Side-chain changes in a nanobody against a thiamine-binding protein domain-containing protein

The starting design is a nanobody (VHH) modelled against a thiamine-binding protein domain-containing protein, possibly a single domain of it, and it sits on the target mainly through CDR2 and CDR3. All structures and binding effects are computed, not measured.

Target sequence: MRLRVEFTTEPFDLDEAPPHALVAREVIEGAELDAVDVGPFGNTVEGGADSVLTAVDALLRKALDAGATRVSLQVNVIGEEEGG

Starting design: QVQLVETGGGLVQAGGSLRLSCAASGRTISTYIMAWFRQAPGTEREFVALIARLDGTYYADSVKGRFVISRDNDKNMAYLQMNSLKSEDTAIYYCGAIERPSGYSKHWEDDIAYWGQGTQVTVSS

The predicted pose of the binder on its target:
Amino acid sequence: MRLRVEFTTEPFDLDEAPPHALVAREVIEGAELDAVDVGPFGNTVEGGADSVLTAVDALLRKALDAGATRVSLQVNVIGEEEGG
Amino acid sequence: QVQLVETGGGLVQAGGSLRLSCAASGRTISTYIMAWFRQAPGTEREFVALIARLDGTYYADSVKGRFVISRDNDKNMAYLQMNSLKSEDTAIYYCGAIERPSGYSKHWEDDIAYWGQGTQVTVSS
């Protein structure tokens, strides 16, 4: 099962990445993911379900620890692993 | 392939309120970051507010606490509620849609994929 997760950590800042955005970026860049897209107003990660969900658990814990007051997520199933 | 039309502009007394609407046609706005910009005569267009795909908001300092951006994806609409209006708020207001922002930058207008035609807001003293 393959997943796409879009997520944000708030509050936003246009001038520089807040600490919670930096730690979330660090988590997803260090994870085994097939696609990573990081922006100031949203992030998108894709990959196998186990990898994505492990990254999501870590980013939630670390972003809240780093001062995020809100984390929003949307999870979509985008396909199945090729059967074997 | 998205068309945006602003409505709700007009003449309003200082201290008053006005709600701008941005109607989208074509694709649903749920996949875009929606933003409002404004331009007064003889000035460059400036950022006012945006609402991200998951509804997080960001405001320019000059409007923070007075303006509220919102969206209704079912109606394919974005809104700007403007309260406690001042003469300095007089401008043409533009709605814009961003598909992929390029990074942490104060020049979000370069990332706008679709612009509306604008609606005039005039605040009288």

Numbering is sequential along each chain, not an antibody scheme. The binder's I33 in CDR1 and L50 in CDR2 rest against target F41. Also in CDR2, A52 meets target F12, Y58 covers F12 and L14, and L54 lies across the strand residues E6, F7, T8, S72 and L73. In CDR3, R100 forms a salt bridge with target D37, Y104 lies against E16, A17 and P40, and W108 contacts L14 and F41. Each variant is built on and compared with the template, the best design so far. All changes are in the binder.

The first variant combines L54->T and Y58->F in CDR2 with Y104->E in CDR3, and predicted affinity decreases sharply. No reliable pose is found. Threonine offers the target's strands less nonpolar surface, while glutamate replaces a ring with a negative charge near target E16. Either could be costly, and the starting design remains the template.

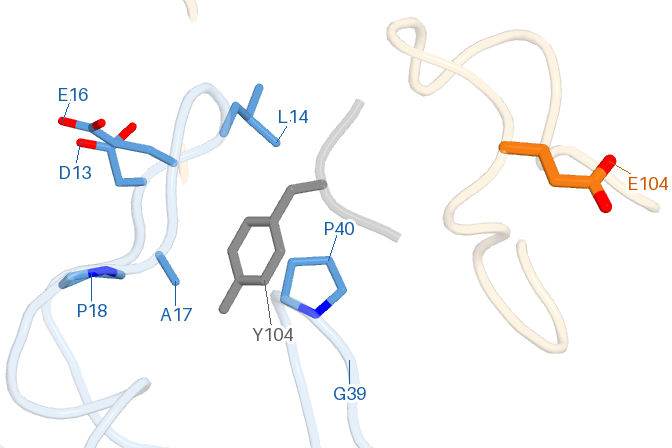
Y104->E overlaid on the template's pose near target E16, A17 and P40, with the old side chain gray, the new one orange and target residues blue. Each close-up shows one of several predicted models, with close polar atoms joined by dashes; a bond that most other predictions lack is treated as absent in the text.

With Y58->H in CDR2 and S105->G in CDR3, the predicted effect is positive. H58 keeps the tyrosine's contacts with target F12 and L14. Where S105 only grazed L14, G105 makes backbone-to-backbone hydrogen bonds with L14 and D15, perhaps because glycine lets the loop approach more closely. Binder L50 gains target F12 and Y104 gains P18, while L54 loses T8. Both changes enter the template.

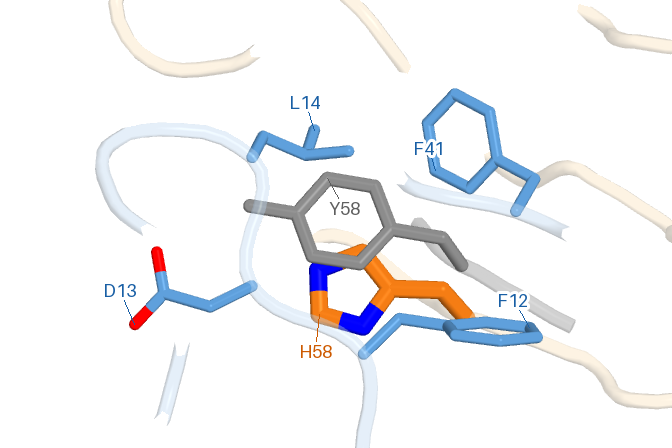
Y58->H beside target F12, D13, L14 and F41.

The CDR2 pair L50->Y and A52->Q is computed to be strongly unfavorable. The old residues both contact target F12, and L50 also reaches F41. Larger, more polar replacements may crowd these rings, although the complex is too uncertain to show this.

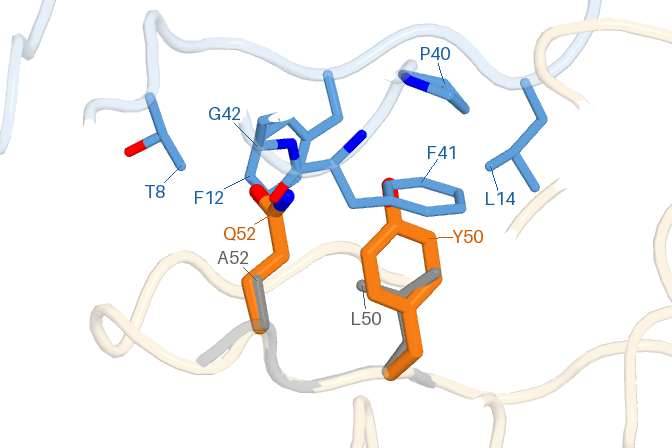
A52->Q and L50->Y overlaid on the template's pose near target F12, L14 and F41.

L50->Q together with L54->E makes the modelled interaction much weaker, leaving no dependable pose. Both leucines supplied nonpolar contact, one to target F12 and F41 and the other to the strands. The glutamate would also lie near target E6, where like charges may repel.

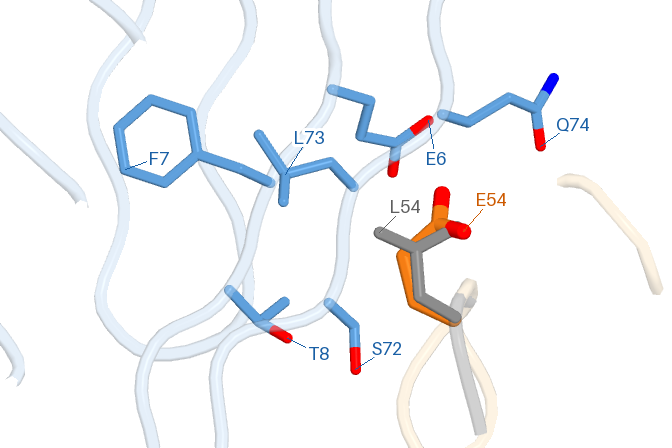
L54->E overlaid on the template's pose near target E6, F7, S72 and L73.

For R100->N and Y104->W in CDR3, predicted affinity increases. R100 no longer has a steady partner in the template, and N100 finds none either. W104 retains the tyrosine's packing with target E16, A17, P18 and P40, loses that with D13 and D15, adds A21 and G39, and hydrogen-bonds to the D13 backbone. The broader ring, with its NH donor, is the likelier source of the gain, though it is not tested alone. Both changes are carried forward.

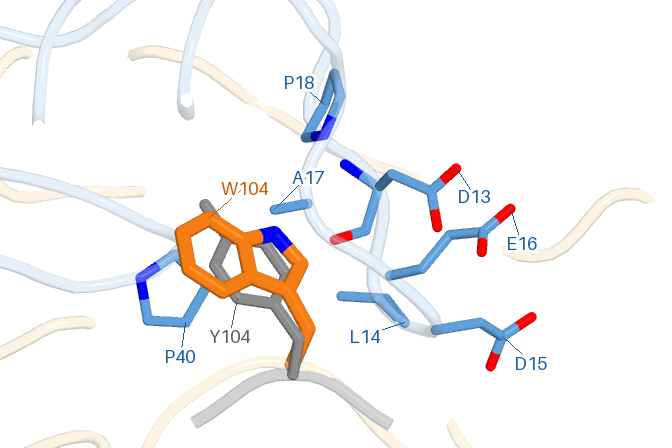
Y104->W among target D13, E16, A17, P18 and P40.

Combining P101->S and E109->R in CDR3 has a negative predicted effect. Serine contacts target P40 as proline did, and neither residue at 109 holds a steady contact. The contacts do not explain the decline, though losing proline's rigidity could contribute.

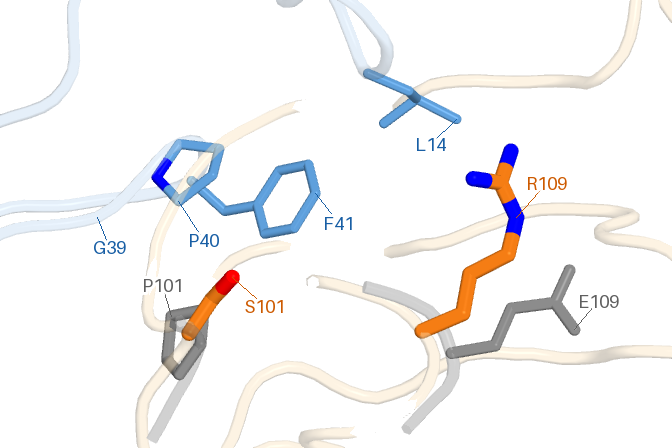
P101->S and E109->R with target L14, P40 and F41.

With L50->I and A52->S, the modelled interaction gets far weaker, and the binder cannot be placed with confidence. Isoleucine branches closer to the backbone than leucine, and serine adds a hydroxyl. The fit against target F12 and F41 thus appears sensitive even to modest differences in shape or polarity.

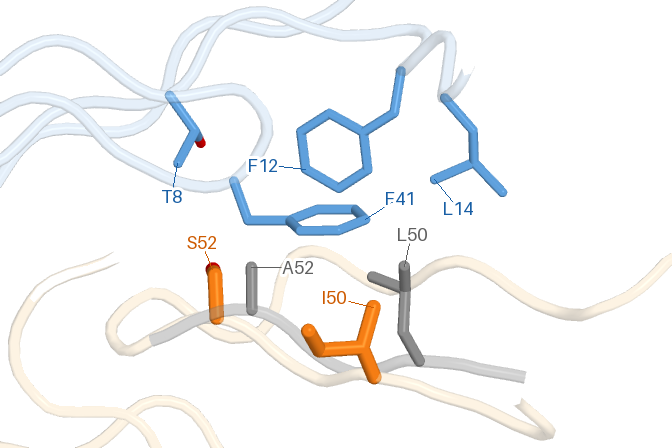
L50->I and A52->S near target F12, L14 and F41.

Three CDR2 changes, L50->M, L54->V and G56->E, lower predicted affinity greatly. No trustworthy pose emerges. Methionine and valine stay nonpolar but reshape both leucine contacts, and glutamate brings a negative charge to where G56 skimmed target E10 and F12. Their contributions cannot be separated.

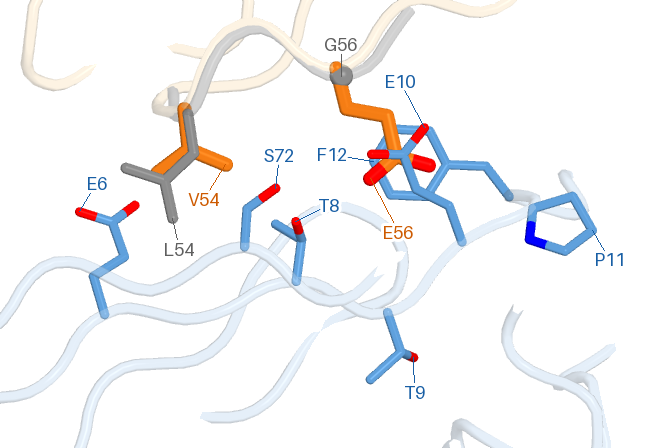
L54->V and G56->E overlaid on the template's pose near target E6, E10, F12 and S72.

Pairing L54->G with G56->Y is computed to be highly unfavorable, and the binding geometry is unresolved. Glycine removes the side chain that lay on target E6, F7, S72 and L73. A ring near E10 and F12 does not compensate and may itself be too bulky.

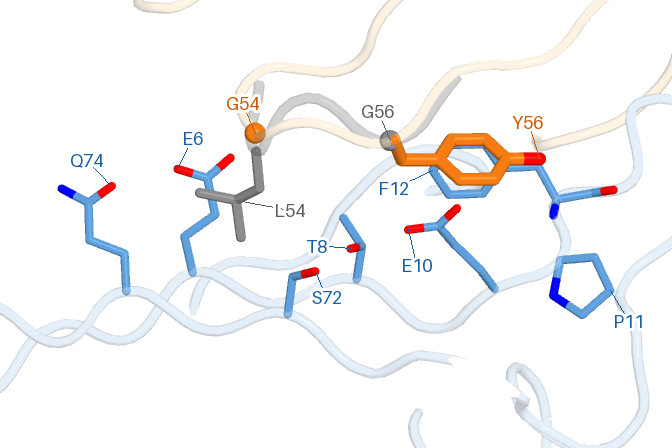
L54->G and G56->Y overlaid on the template's pose near target E6, E10, F12 and S72.

The next variant joins I33->N in CDR1 to the reversions W104->Y and G105->S, and the predicted effect is strongly negative. The reversions restore the residues that preceded two improvements, yet the starting design docked with both, whereas this variant has no credible pose. That casts suspicion on placing polar asparagine where I33 met target F41.

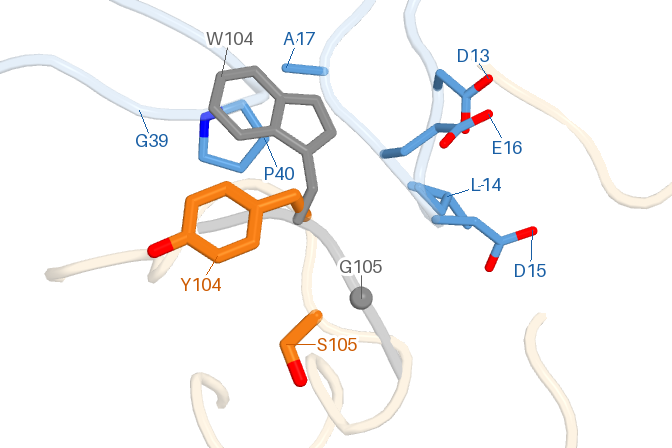
W104->Y and G105->S overlaid on the template's pose near target D13, L14, D15 and P40.

When G56->I in CDR2 accompanies P101->A and G103->R in CDR3, predicted affinity falls steeply. I56 brushes target T8 instead of E10 and F12, A101 contacts F41 instead of P40, and R103, like glycine, hardly reaches P40. Binder R53 gains a salt bridge to target D37, a backbone hydrogen bond to F41 and contact with G42, but L50 and A52 both lose F12. The new polar contacts apparently cannot replace that packing.

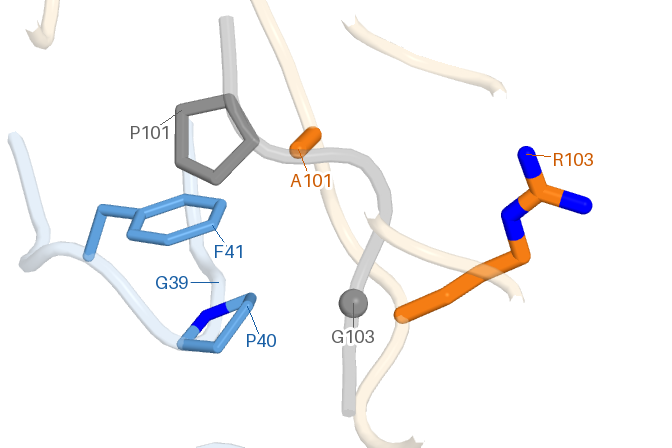
P101->A and G103->R beside target G39, P40 and F41.

W104->M with G105->N leaves the modelled interaction much weaker. No convincing complex forms. Methionine lacks the flat surface and hydrogen-bond donor that tryptophan presented to the target loop around D13 to P18, and asparagine may hinder the close backbone approach to L14 and D15.

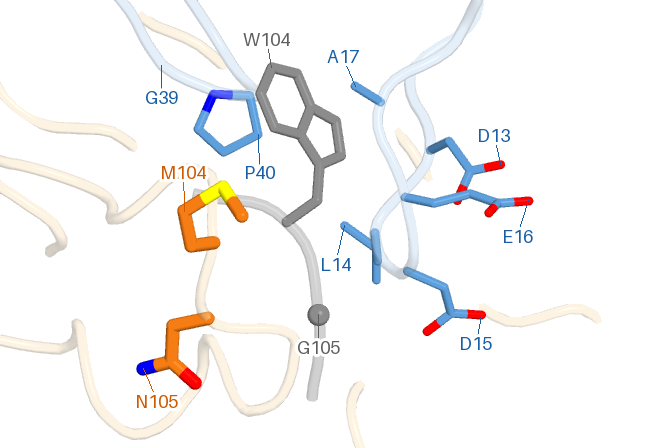
W104->M and G105->N overlaid on the template's pose near target D13, L14, D15 and E16.

The CDR2 set A52->L, L54->F and G56->L has a large negative predicted effect. Each adds nonpolar bulk, near target F12 or the strands, and the pose becomes uncertain. Hydrophobicity alone seems insufficient here, possibly because space is limited.

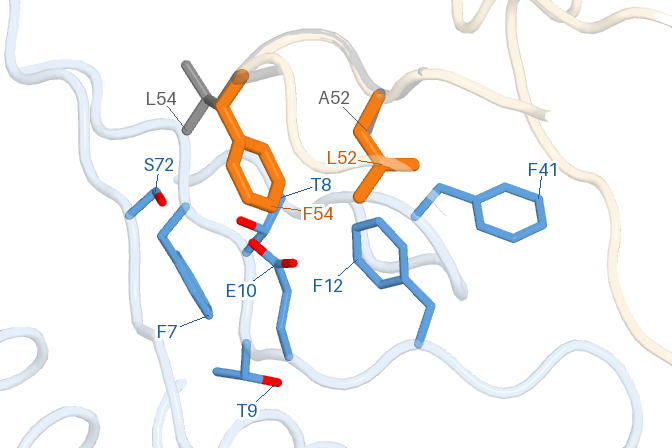
L54->F and A52->L overlaid on the template's pose near target F7, F12, F41 and S72.

For L54->Y and W104->Y, predicted affinity drops markedly, with no well-defined pose. Tyrosine at 104 offers less surface than tryptophan but was accommodated in earlier templates. The ring replacing leucine against target E6, F7, S72 and L73 is therefore the stronger suspect.

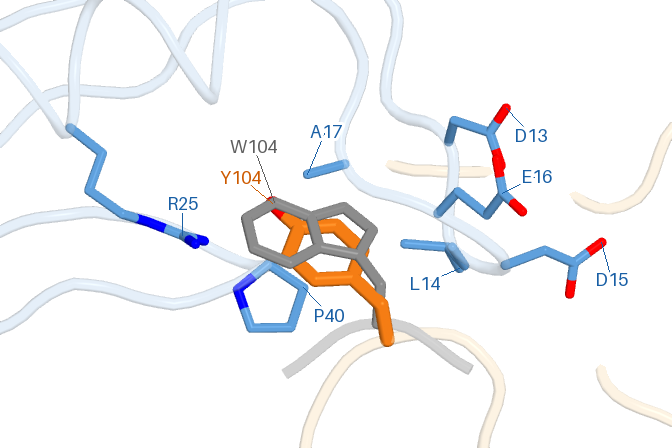
W104->Y beside target D13, E16, A17 and P40.

L50->Y combined with W104->L is computed to be very unfavorable. Tyrosine may crowd target F12 and F41, while leucine can neither donate the hydrogen bond to D13 nor match tryptophan's reach. Without a reliable pose, both explanations remain inferences.

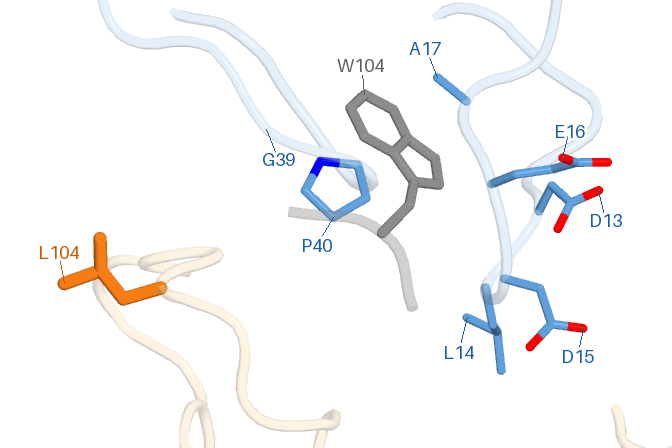
W104->L overlaid on the template's pose near target D13, E16, A17 and P40.

With G103->V and G105->R in CDR3, the modelled interaction gets weaker. V103 trades a glancing contact with target P40 for packing against V38 and the helix residue R25, and binder R53 gains a salt bridge to D37. R105, however, loses the backbone hydrogen bonds to L14 and D15 and finds no steady partner, which plausibly outweighs the gains.

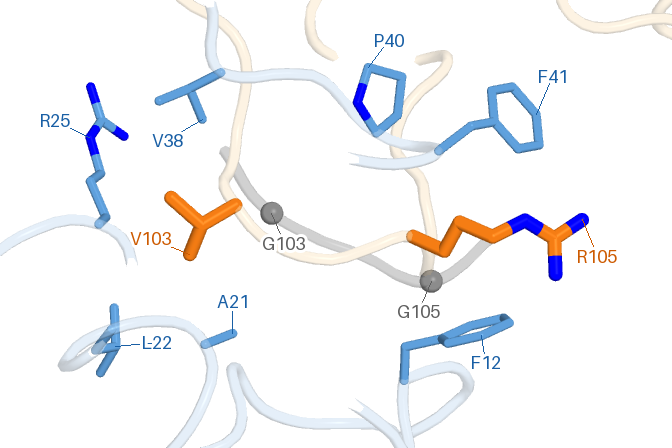
G105->R and G103->V, with the template overlaid on the variant's pose, near target R25, V38 and P40.

D55->G in CDR2, with H107->A and E109->R in CDR3, increases predicted affinity substantially. None of the old residues had a steady target contact, and G55 and A107 have none either, but R109 forms a salt bridge with target D15. Binder N100 now hydrogen-bonds to D37, and W104 adds a hydrogen bond to the E16 backbone and packing against R25, while G105 loses its bond to D15. Removing negative charge probably suits this acidic surface. Arginine cannot take sole credit, since it made no such bridge when paired with P101->S. All three changes join the template.

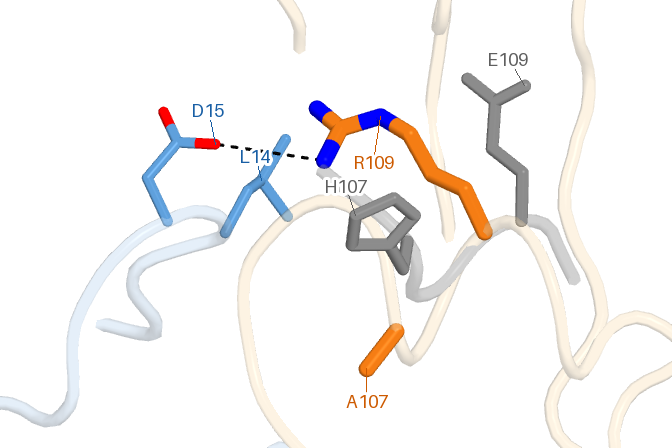
E109->R and H107->A near target L14 and D15.

The predicted effect of T31->I in CDR1 with G103->S in CDR3 is negative. Position 31 has no lasting contact before or after, and serine, like glycine, only grazes target P40. G105 regains its bond to target D15, but R109 loses its salt bridge there, suggesting a small, costly shift in CDR3.

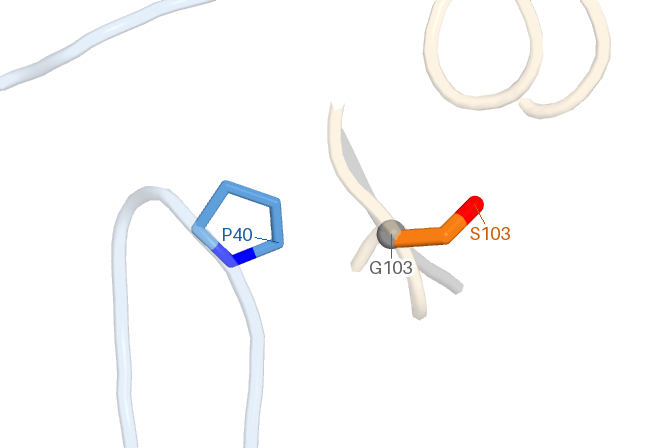
G103->S beside target P40.

L50->V and L54->Y in CDR2, together with R109->H in CDR3, are computed to be strongly unfavorable, and no secure pose results. Valine shortens the reach toward target F12 and F41, tyrosine adds bulk against the strands, and mostly neutral histidine is a poor partner for D15.

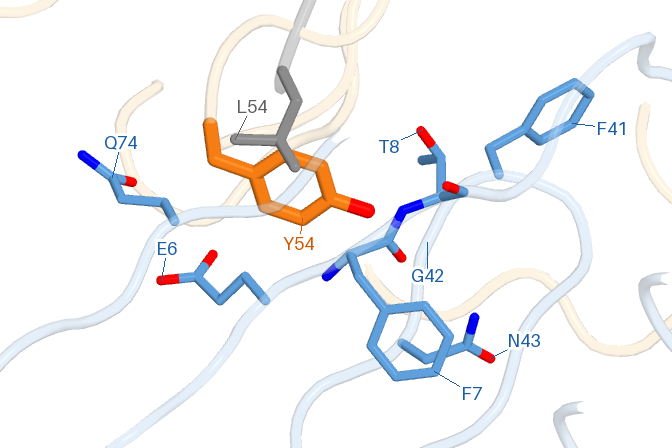
L54->Y near target E6, F7 and T8.

The best design overall carries D55->G, Y58->H, R100->N, Y104->W, S105->G, H107->A and E109->R. Its predicted affinity is far higher than that of the start, and its interface is modelled with confidence. In this complex, binder R53 forms a salt bridge with target E6, H58 and W108 hydrogen-bond to the backbones of F12 and L14 respectively, and framework F47 contacts L14.

Final design: QVQLVETGGGLVQAGGSLRLSCAASGRTISTYIMAWFRQAPGTEREFVALIARLGGTHYADSVKGRFVISRDNDKNMAYLQMNSLKSEDTAIYYCGAIENPSGWGKAWRDDIAYWGQGTQVTVSS

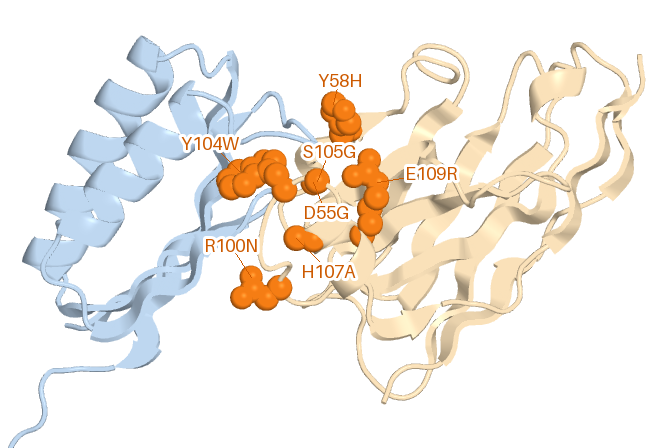
The whole final complex, with the target pale blue, the binder pale orange and side chains that differ from the start as orange spheres.

The predictions favor close-fitting cover of target F12, L14, P40 and F41, supplied by nonpolar I33, L50, A52, P101 and W108 and the ring of H58, with L54 on the neighboring strands. In CDR3, they favor tryptophan at 104 for broad packing and backbone hydrogen bonding, and glycine at 105 for a close approach to target L14. Around this core, the target's acidic residues are matched by arginine at 53 and 109 and asparagine at 100.

The predictions disfavor replacing L50, A52 or L54, even conservatively, adding side chains at G56, G103 or G105, giving up P101, shrinking W104, or placing negative charge near the target's acids. Because every variant combines changes, these preferences rest on patterns across variants and not on isolated effects.